Minibinder edits against a Chryseobacterium rhodanese domain-containing protein

The target is a rhodanese domain-containing protein from Chryseobacterium, and the binder is a small designed helical protein.

Target sequence: MRNQIWGFIFVTSALLSACKTSTTATAQNNALPNIKEVVNSNDVTLVDVRVPEQYKEGTAKNAINIPLADIQSNIGSLKGKKVVVFCNKGIQADQAVQILKKNGVDVYDGTSWKNVKAIQEENAAPK

Starting binder sequence: DNADRIERATSDAEVIAYKNYKKPRMSRRDRRQLVRLLRRLLRALKRDPKLYRKFGGPIRMAIRRVAGGRTSSAVLHALLLVLVAIQRQ

Co-folded model of the target and the binder:
């Protein structure tokens, strides 16, 4: 019924799962960039994939809004960029990662907008 | 756990409602999937008396309207706002 979409997600999810598993048990190769480093890099594109009604209530600093339903049609604007996607609790972000990775976008899973915002605030704190 | 069931069903339904509320017609596939997700959400809400009292009525009405085949942009937008409100809980 939706086998084609699940098949693509499965393949990309396996690669992401391997990276996630490697962080806890096995590294695939060189260490993957820390999400904190990626979020705070000067060339990052932060993408909130929630619906605009939630984005307007608050999001991470400098984040743009590309709702998950619009991700497929916006791949061209994200190619060549270092992208972090996030949502409320990670459910929509996981789906966006699958679509973007399948299409060759350098994408990272930021999980939630609150997590990304907390990372930004931690980096901005005086030492 | 039940909070996760609510969050997942709400999140997935939200995507379909948002995708379709500016369109003149929802595909049969999207309509069927949205009804399935809303029924799943309703079952999970029934296990949470506080949330069910607040959101059970609106979700039941949305199921009737969407299952009826022709769902207006206004109905889908109202549904979207209900789903957003559930996620604030």
């Amino acid at each position: 019924m939706r086998n084609q979409i699940w098949g693509f997600i499965f393949v990309t999810s396996a690669l992401l799962s391997a990276c996630k598993t490697s962080t806890t048990a096995t590294a695939q190769n060189n260490a993957l960039p820390n999400i904190k480093e990626v979020v705070n890099s000067n060339d990052v594109t932060l993408v909130d994939v929630r619906v605009p009604e939630q984005y307007k209530e608050g999001t991470a600093k400098n984040a743009i809004n590309i709702p998950l339903a619009d991700i497929q049609s916006n791949i061209g604007s994200l190619k060549g960029k270092k992208v972090v996607v996030f949502c409320n609790k990670g459910i929509q972000a996981d789906q966006a990662v699958q679509i973007l990775k399948k299409n060759g976008v350098d994408v990272y899973d930021g999980t939630s907008w609150k997590n990304v915002k907390a990372i930004q605030e931690e980096n901005a704190a005086p030492k | 756990d039940n909070a996760d069931r609510i969050e997942r069903a709400t999140s997935d339904a939200e995507v379909i409602a948002y995708k379709n509320y500016k369109k003149p017609r929802m595909s049969r596939r999207d309509r069927r999937q949205l009804v399935r997700l809303l029924r799943r959400l309703l079952r999970a809400l029934k296990r949470d008396p506080k949330l069910y009292r607040k959101f059970g009525g609106p979700i039941r009405m949305a199921i009737r309207r969407v299952a009826g085949g022709r769902t207006s942009s206004a109905v889908l937008h109202a549904l979207l706002l209900v789903l957003v409100a559930i996620q604030r809980q």

Every structure and every binding effect described here comes from computation, not from a measurement, so whether any of these designs really binds is unknown.

The first candidate carries the edit E7K, in helix 1 of the binder. It is predicted to bind far worse than the starting design, which stays the running best. In that design the binder's Glu7 lies against the target's Lys89 and Ile91. With Lys7 the model no longer places the binder with confidence, so no new contacts can be read. A likely reason is charge: glutamate suits a neighbor like Lys89, while a second lysine would repel it.

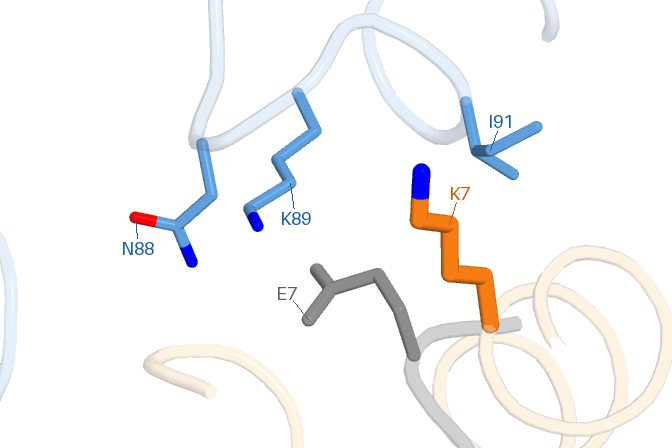
Close-up of E7K, with the old side chain in gray, the new one in orange and the target's Asn88, Lys89 and Ile91 in blue. The close-ups each come from a single predicted structure, whose polar contacts are dashed; only those that persist from model to model count as bonds in the text.

The next candidate joins two edits, D12N/Q33W, the first in helix 1 and the second in helix 2. It outperforms the starting design in silico and becomes the running best. Asp12 hydrogen-bonds to the target's Gln95, and Asn12 keeps that bond, as a neutral amide plausibly can. Position 33 has no steady contact with the target either before or after. Elsewhere, the binder's His77 gains a hydrogen bond to Glu53, while Ser11 loses one of its hydrogen bonds to Gln92 and Glu14 loses its contact with Val51. These mixed changes do not explain the gain, and since the edits come together, neither can be credited alone.

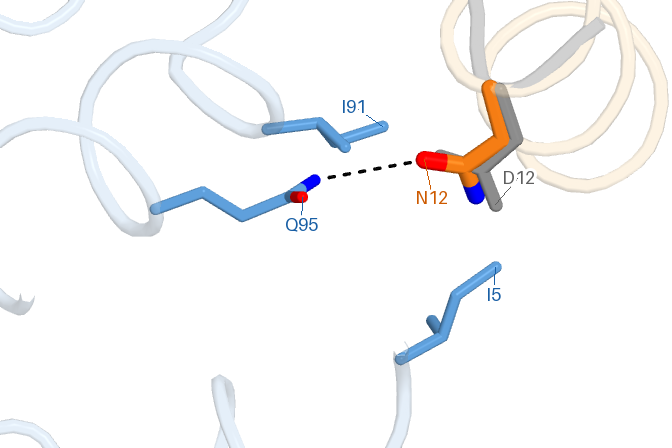
Close-up of D12N, with the target's Ile5, Ile91 and Gln95 drawn.

R8E/Y18Q also changes two positions, both in helix 1. This candidate scores far below the running best and is dropped. Before the edits, Arg8 rests on the target's Ile91, and Tyr18 covers Val51, Pro52, Pro67 and Ala69 while hydrogen-bonding to Asp70. Afterwards the predicted complex is too uncertain to show what replaces them. Glutamine has no aromatic ring to cover that largely nonpolar patch, which may be part of the problem, but the separate effects of R8E and Y18Q remain unknown.

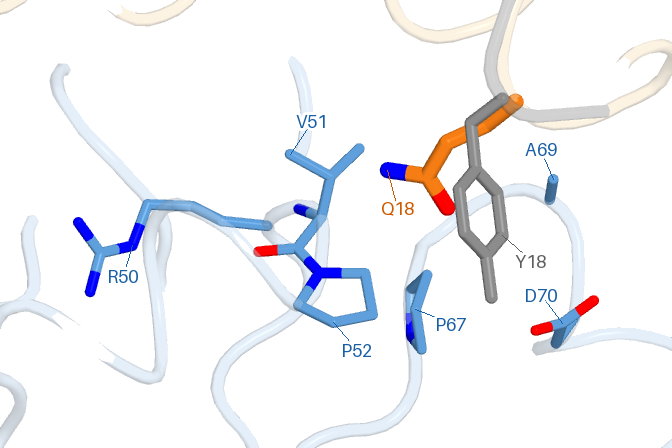
Close-up of Y18Q, the variant laid onto the earlier design's pose, with the target's Arg50, Val51, Pro52, Pro67, Ala69 and Asp70 drawn.

The edit L80K falls in helix 4. It is predicted to be strongly harmful, and the running best does not change. Leu80 sits against the target's Val51, a contact between two nonpolar side chains. Once lysine takes its place, the model gives no reliable placement for the binder. The probable cause is that a charged side chain is a poor partner for valine.

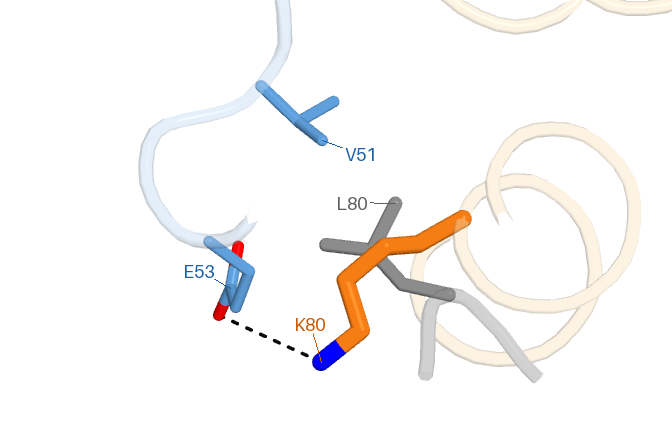
Close-up of L80K, with the target's Val51 and Glu53 drawn.

With Y21K, the edit returns to helix 1. This candidate is predicted to bind better and becomes the running best. Tyr21 makes only marginal contact with the target's Glu53, whereas Lys21 forms a salt bridge with it. The pairing of opposite charges offers a simple explanation: tyrosine has no positive charge to give Glu53, and lysine does.

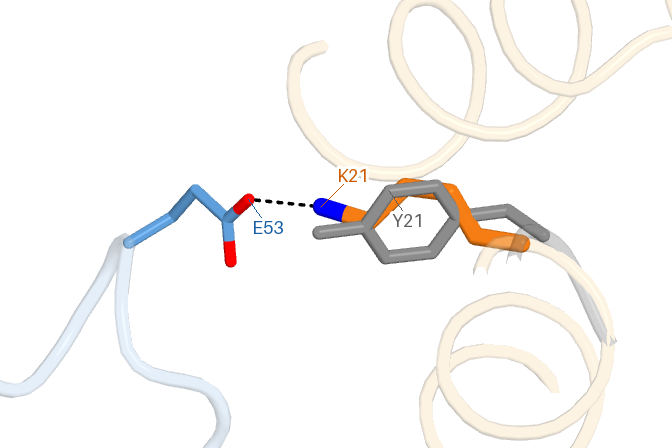
Close-up of Y21K, with the target's Glu53 drawn.

L80I goes back to position 80 with another nonpolar residue. It underperforms the running best in silico by a large margin and is not kept. In the running best at this stage, Leu80 makes light contact with the target's Val51 and Glu53; with Ile80, the predicted pose is no longer trustworthy. Leucine and isoleucine are alike in size and polarity, so neither property accounts for the drop. Their different branching may matter, but the contacts cannot confirm it.

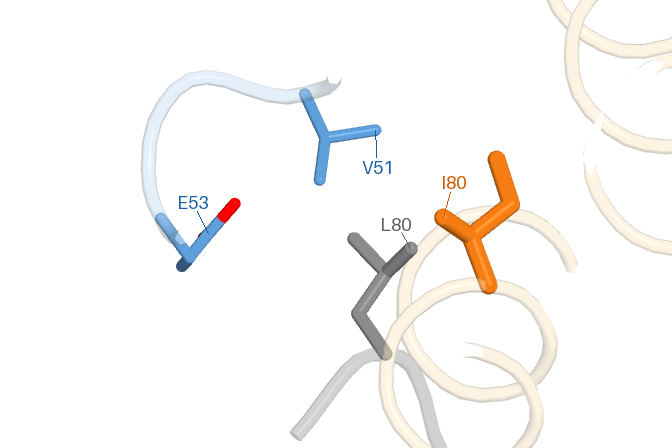
Close-up of L80I, with the target's Val51 and Glu53 drawn.

R70Q alters a loop of the binder. The candidate scores far below the running best, which carries on unchanged. Neither Arg70 nor Gln70 has a steady contact with the target, so any effect must be indirect. At the interface, Glu7 loses its hydrogen bond to the target's Asn88 and touches Ile91 instead, while Ser11 loses both its contact with Ile91 and the hydrogen bond from its backbone to Gln92. These losses fit a weaker predicted interface, but they do not show how a change in the loop brings them about.

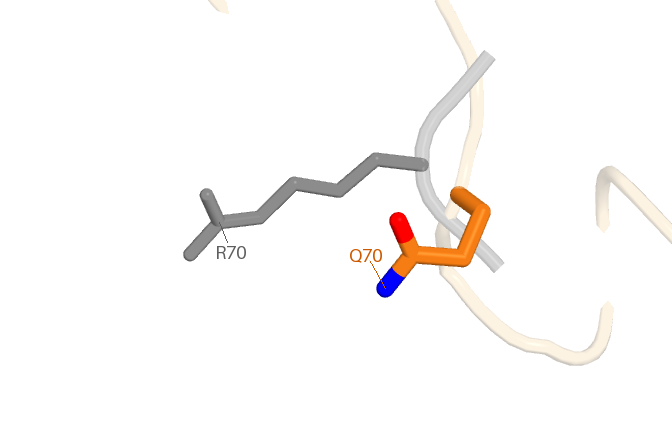
Close-up of R70Q, where no target residue is close enough to be drawn.

In the candidate E14Q, a helix 1 glutamate becomes glutamine. It is predicted to be helpful, and the edit is carried forward in a new running best. Glu14 hydrogen-bonds to the target's Gln92, and Gln14 does the same. The binder's Gln87, in helix 4, also gains a contact with Asn88. A plausible reading is that the bond to the uncharged Gln92 does not need a charged partner, so the acid can be given up at little cost; why the result is an improvement is less clear.

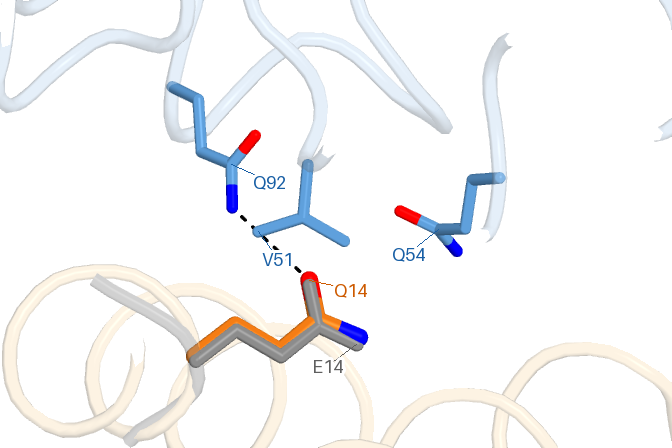
Close-up of E14Q, with the target's Val51, Gln54 and Gln92 drawn.

E7R tests a different basic residue at position 7. It is predicted to bind far worse, so the running best stands. Glu7 now hydrogen-bonds to the target's Asn88 and lies against Lys89. Arg7 still touches Lys89 but loses the bond to Asn88. Around it, the binder's Val15 lets go of Ala69, while Ser11 and Gln87 exchange looser contacts with Gln92 and Asn88 for hydrogen bonds. As with E7K, the likely fault is a positive charge set beside Lys89.

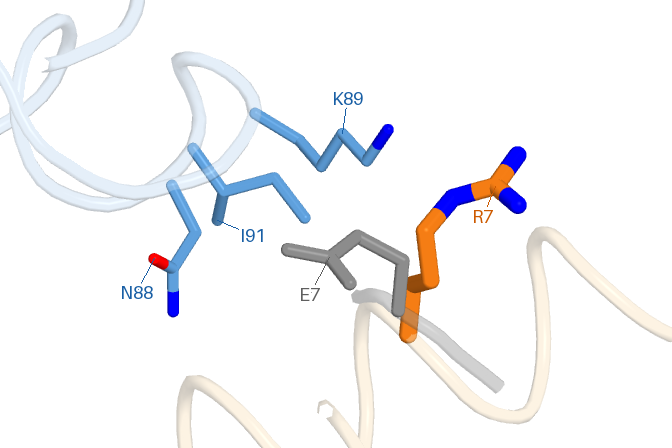
Close-up of E7R, with the target's Asn88, Lys89 and Ile91 drawn.

L80R puts arginine at the helix 4 position already tried with lysine and isoleucine. The edit is predicted to be very harmful and is left behind. Leu80 rests on the target's Val51 in the running best, and with Arg80 that arrangement can no longer be modelled with confidence. The result matches L80K, again suggesting that a charged group does not suit this nonpolar contact.

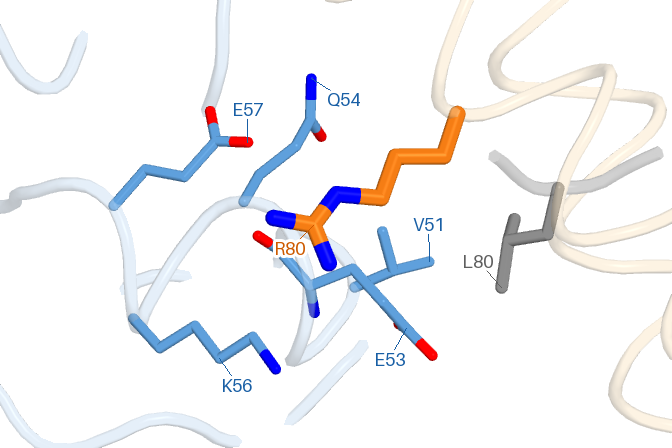
Close-up of L80R, the variant laid onto the earlier design's pose, with the target's Val51, Glu53, Gln54, Lys56 and Glu57 drawn.

E7F replaces the acid in helix 1 with a large aromatic residue. In silico, this candidate falls far short of the running best and is set aside. Glu7's hydrogen bond to the target's Asn88 and its contact with Lys89 have no dependable counterpart in the new model. Phenylalanine's side chain can neither form that hydrogen bond nor offer a negative charge to Lys89, which probably explains the loss.

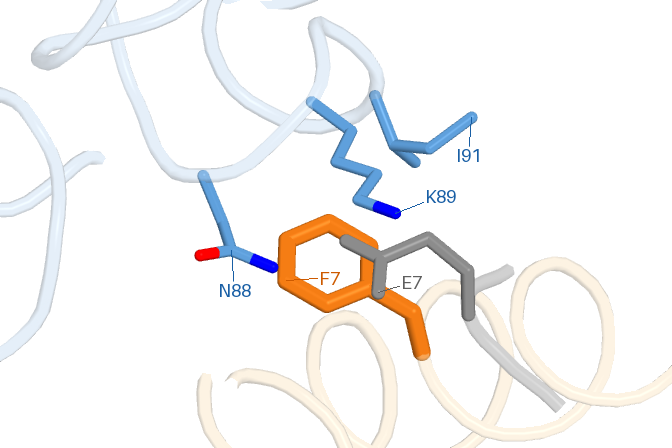
Close-up of E7F, the variant laid onto the earlier design's pose, with the target's Asn88, Lys89 and Ile91 drawn.

V84I slightly enlarges a nonpolar side chain in helix 4. It is predicted to be harmless, scoring about level with the running best, and it is not carried forward. Val84 touches the target's Gln54; Ile84 keeps that contact and adds one with Val51, as its extra carbon might allow. Meanwhile, the binder's His77 loses its contact with Glu53. The gain and the loss may roughly cancel.

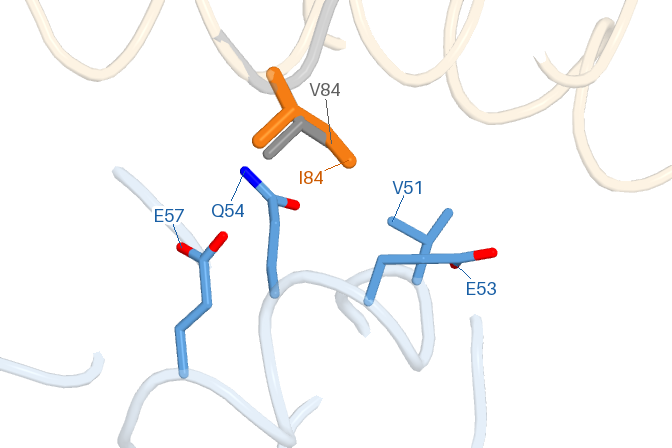
Close-up of V84I, with the target's Val51, Glu53, Gln54 and Glu57 drawn.

E7D keeps the negative charge at position 7 but shortens the side chain. The candidate is predicted to bind worse, though the drop is smaller than with the other edits tried here, and Glu7 is retained. Asp7 preserves both the hydrogen bond to the target's Asn88 and the contact with Lys89, and the binder's Lys19 even gains a contact with Ala69. The listed contacts therefore do not explain the decline. The shorter reach of aspartate may make the same contacts less favorable, but that is only a guess.

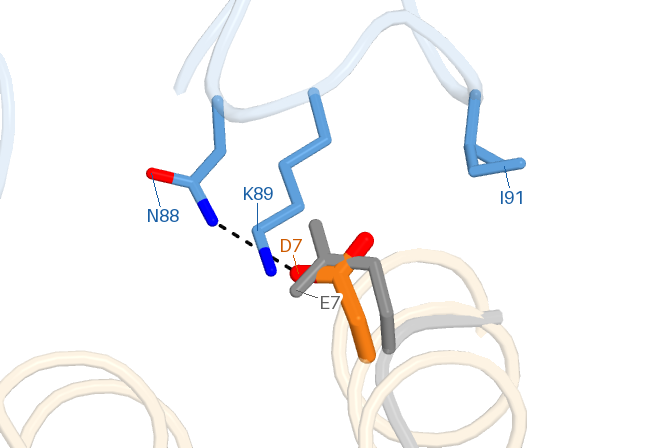
Close-up of E7D, with the target's Asn88, Lys89 and Ile91 drawn.

E7L places a nonpolar residue at the same site. It scores far below the running best, which remains in place. The hydrogen bond to the target's Asn88 and the contact with Lys89 both belong to Glu7, and no confident arrangement takes over when leucine replaces it. Like phenylalanine, leucine lacks the charge and the hydrogen-bonding group that seem to matter here.

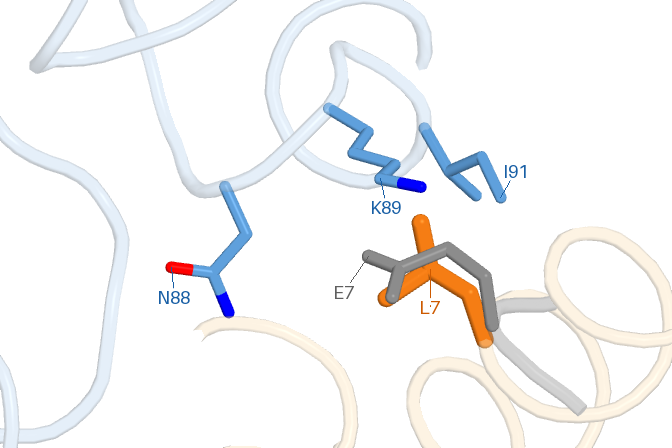
Close-up of E7L, with the target's Asn88, Lys89 and Ile91 drawn.

S11N, also in helix 1, exchanges a small polar residue for a larger one. The candidate is predicted to bind far worse and goes no further. Ser11 touches the target's Ile91 and Gln92, and its backbone hydrogen-bonds to Gln92. Asn11 still touches and hydrogen-bonds to Gln92, but the contact with Ile91 and the backbone bond are gone. Nearby, Glu7 loses its bond to Asn88, Asn12 its bond to Gln95, and Val15 its contact with Ala69. New contacts from Tyr18, His77 and Gln87 do not make up for this in the prediction. Asparagine's greater bulk may be what disturbs this close-fitting stretch.

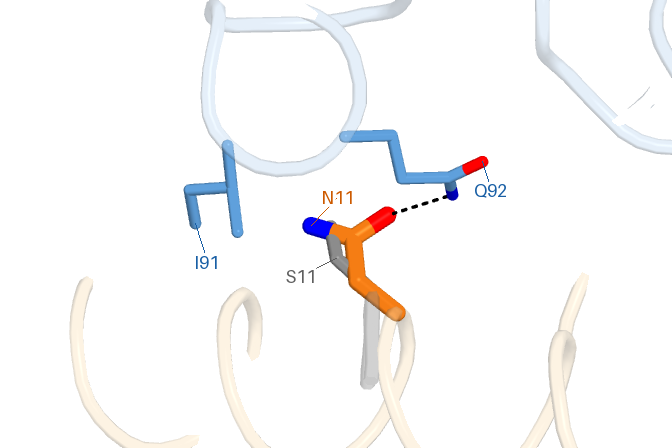
Close-up of S11N, with the target's Ile91 and Gln92 drawn.

K19E reverses a charge in helix 1. It makes almost no difference to predicted binding, and the running best keeps Lys19. That lysine only grazes the target's Ala69, while Glu19 makes a fuller contact with it; the binder's Leu81 also gains a contact with Glu53. Because alanine is uncharged, the sign of the charge facing it may matter little.

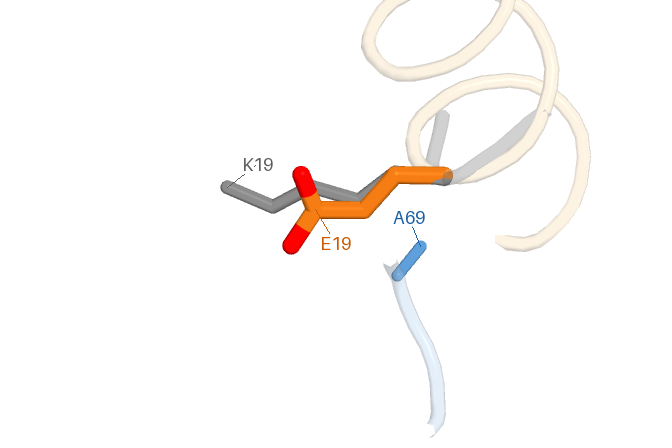
Close-up of K19E, with the target's Ala69 drawn.

H77K/L80I pairs two edits in helix 4. The candidate is predicted to bind far worse and is not adopted. In the running best, His77 touches the target's Glu53 and Leu80 touches Val51; neither contact can be traced with confidence afterwards. L80I alone was already strongly harmful in an earlier background, so it may account for much of this result, and the effect of H77K cannot be judged.

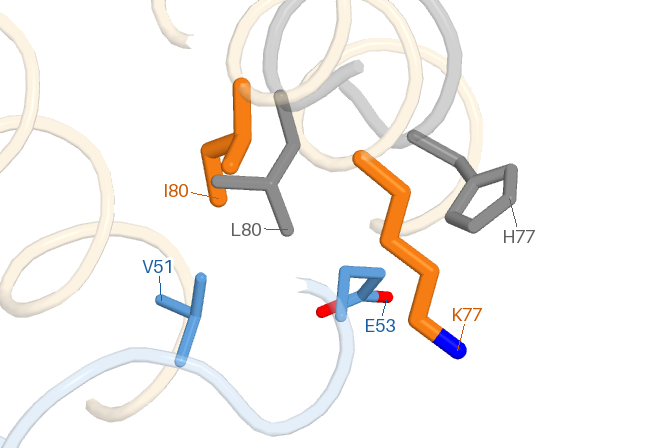
Close-up of H77K/L80I, the variant laid onto the earlier design's pose, with the target's Val51 and Glu53 drawn.

The overall best is therefore the design that carries D12N/Q33W, Y21K and E14Q. It is predicted to bind far better than the starting design, and its modelled interface is confident.

Final binder sequence: DNADRIERATSNAQVIAYKNKKKPRMSRRDRRWLVRLLRRLLRALKRDPKLYRKFGGPIRMAIRRVAGGRTSSAVLHALLLVLVAIQRQ

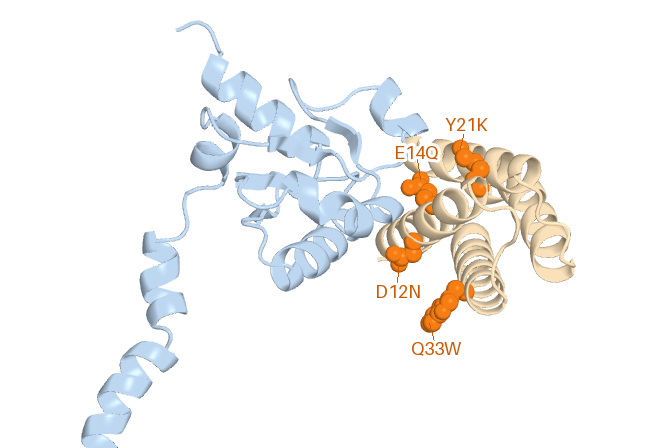
The whole final complex, with the target in pale blue, the binder in pale orange and the side chains that differ from the start shown as orange spheres.

Taken together, the predictions favor a binder that meets this target mainly through helix 1, with support from helix 4. Position 7 wants glutamate, facing the target's Asn88 and Lys89: basic and nonpolar replacements do far worse, and even aspartate loses ground. Position 11 favors a small serine near Ile91 and Gln92 over the larger asparagine. Position 80 favors leucine against Val51; charged residues should be avoided there, and so, less explicably, should isoleucine. Position 21 benefits from a lysine that can pair with Glu53. Glutamine works well at position 14, opposite Gln92. Asparagine at position 12 keeps the bond to Gln95, though its own effect is not separated from that of Q33W. Tyr18 covers a broad nonpolar patch and is worth keeping, but it was changed only alongside Arg8, so its importance is inferred. Positions 19 and 84 look tolerant of the single edits tried. Arg70 is also best left alone, a reminder that a residue can matter to the prediction without touching the target.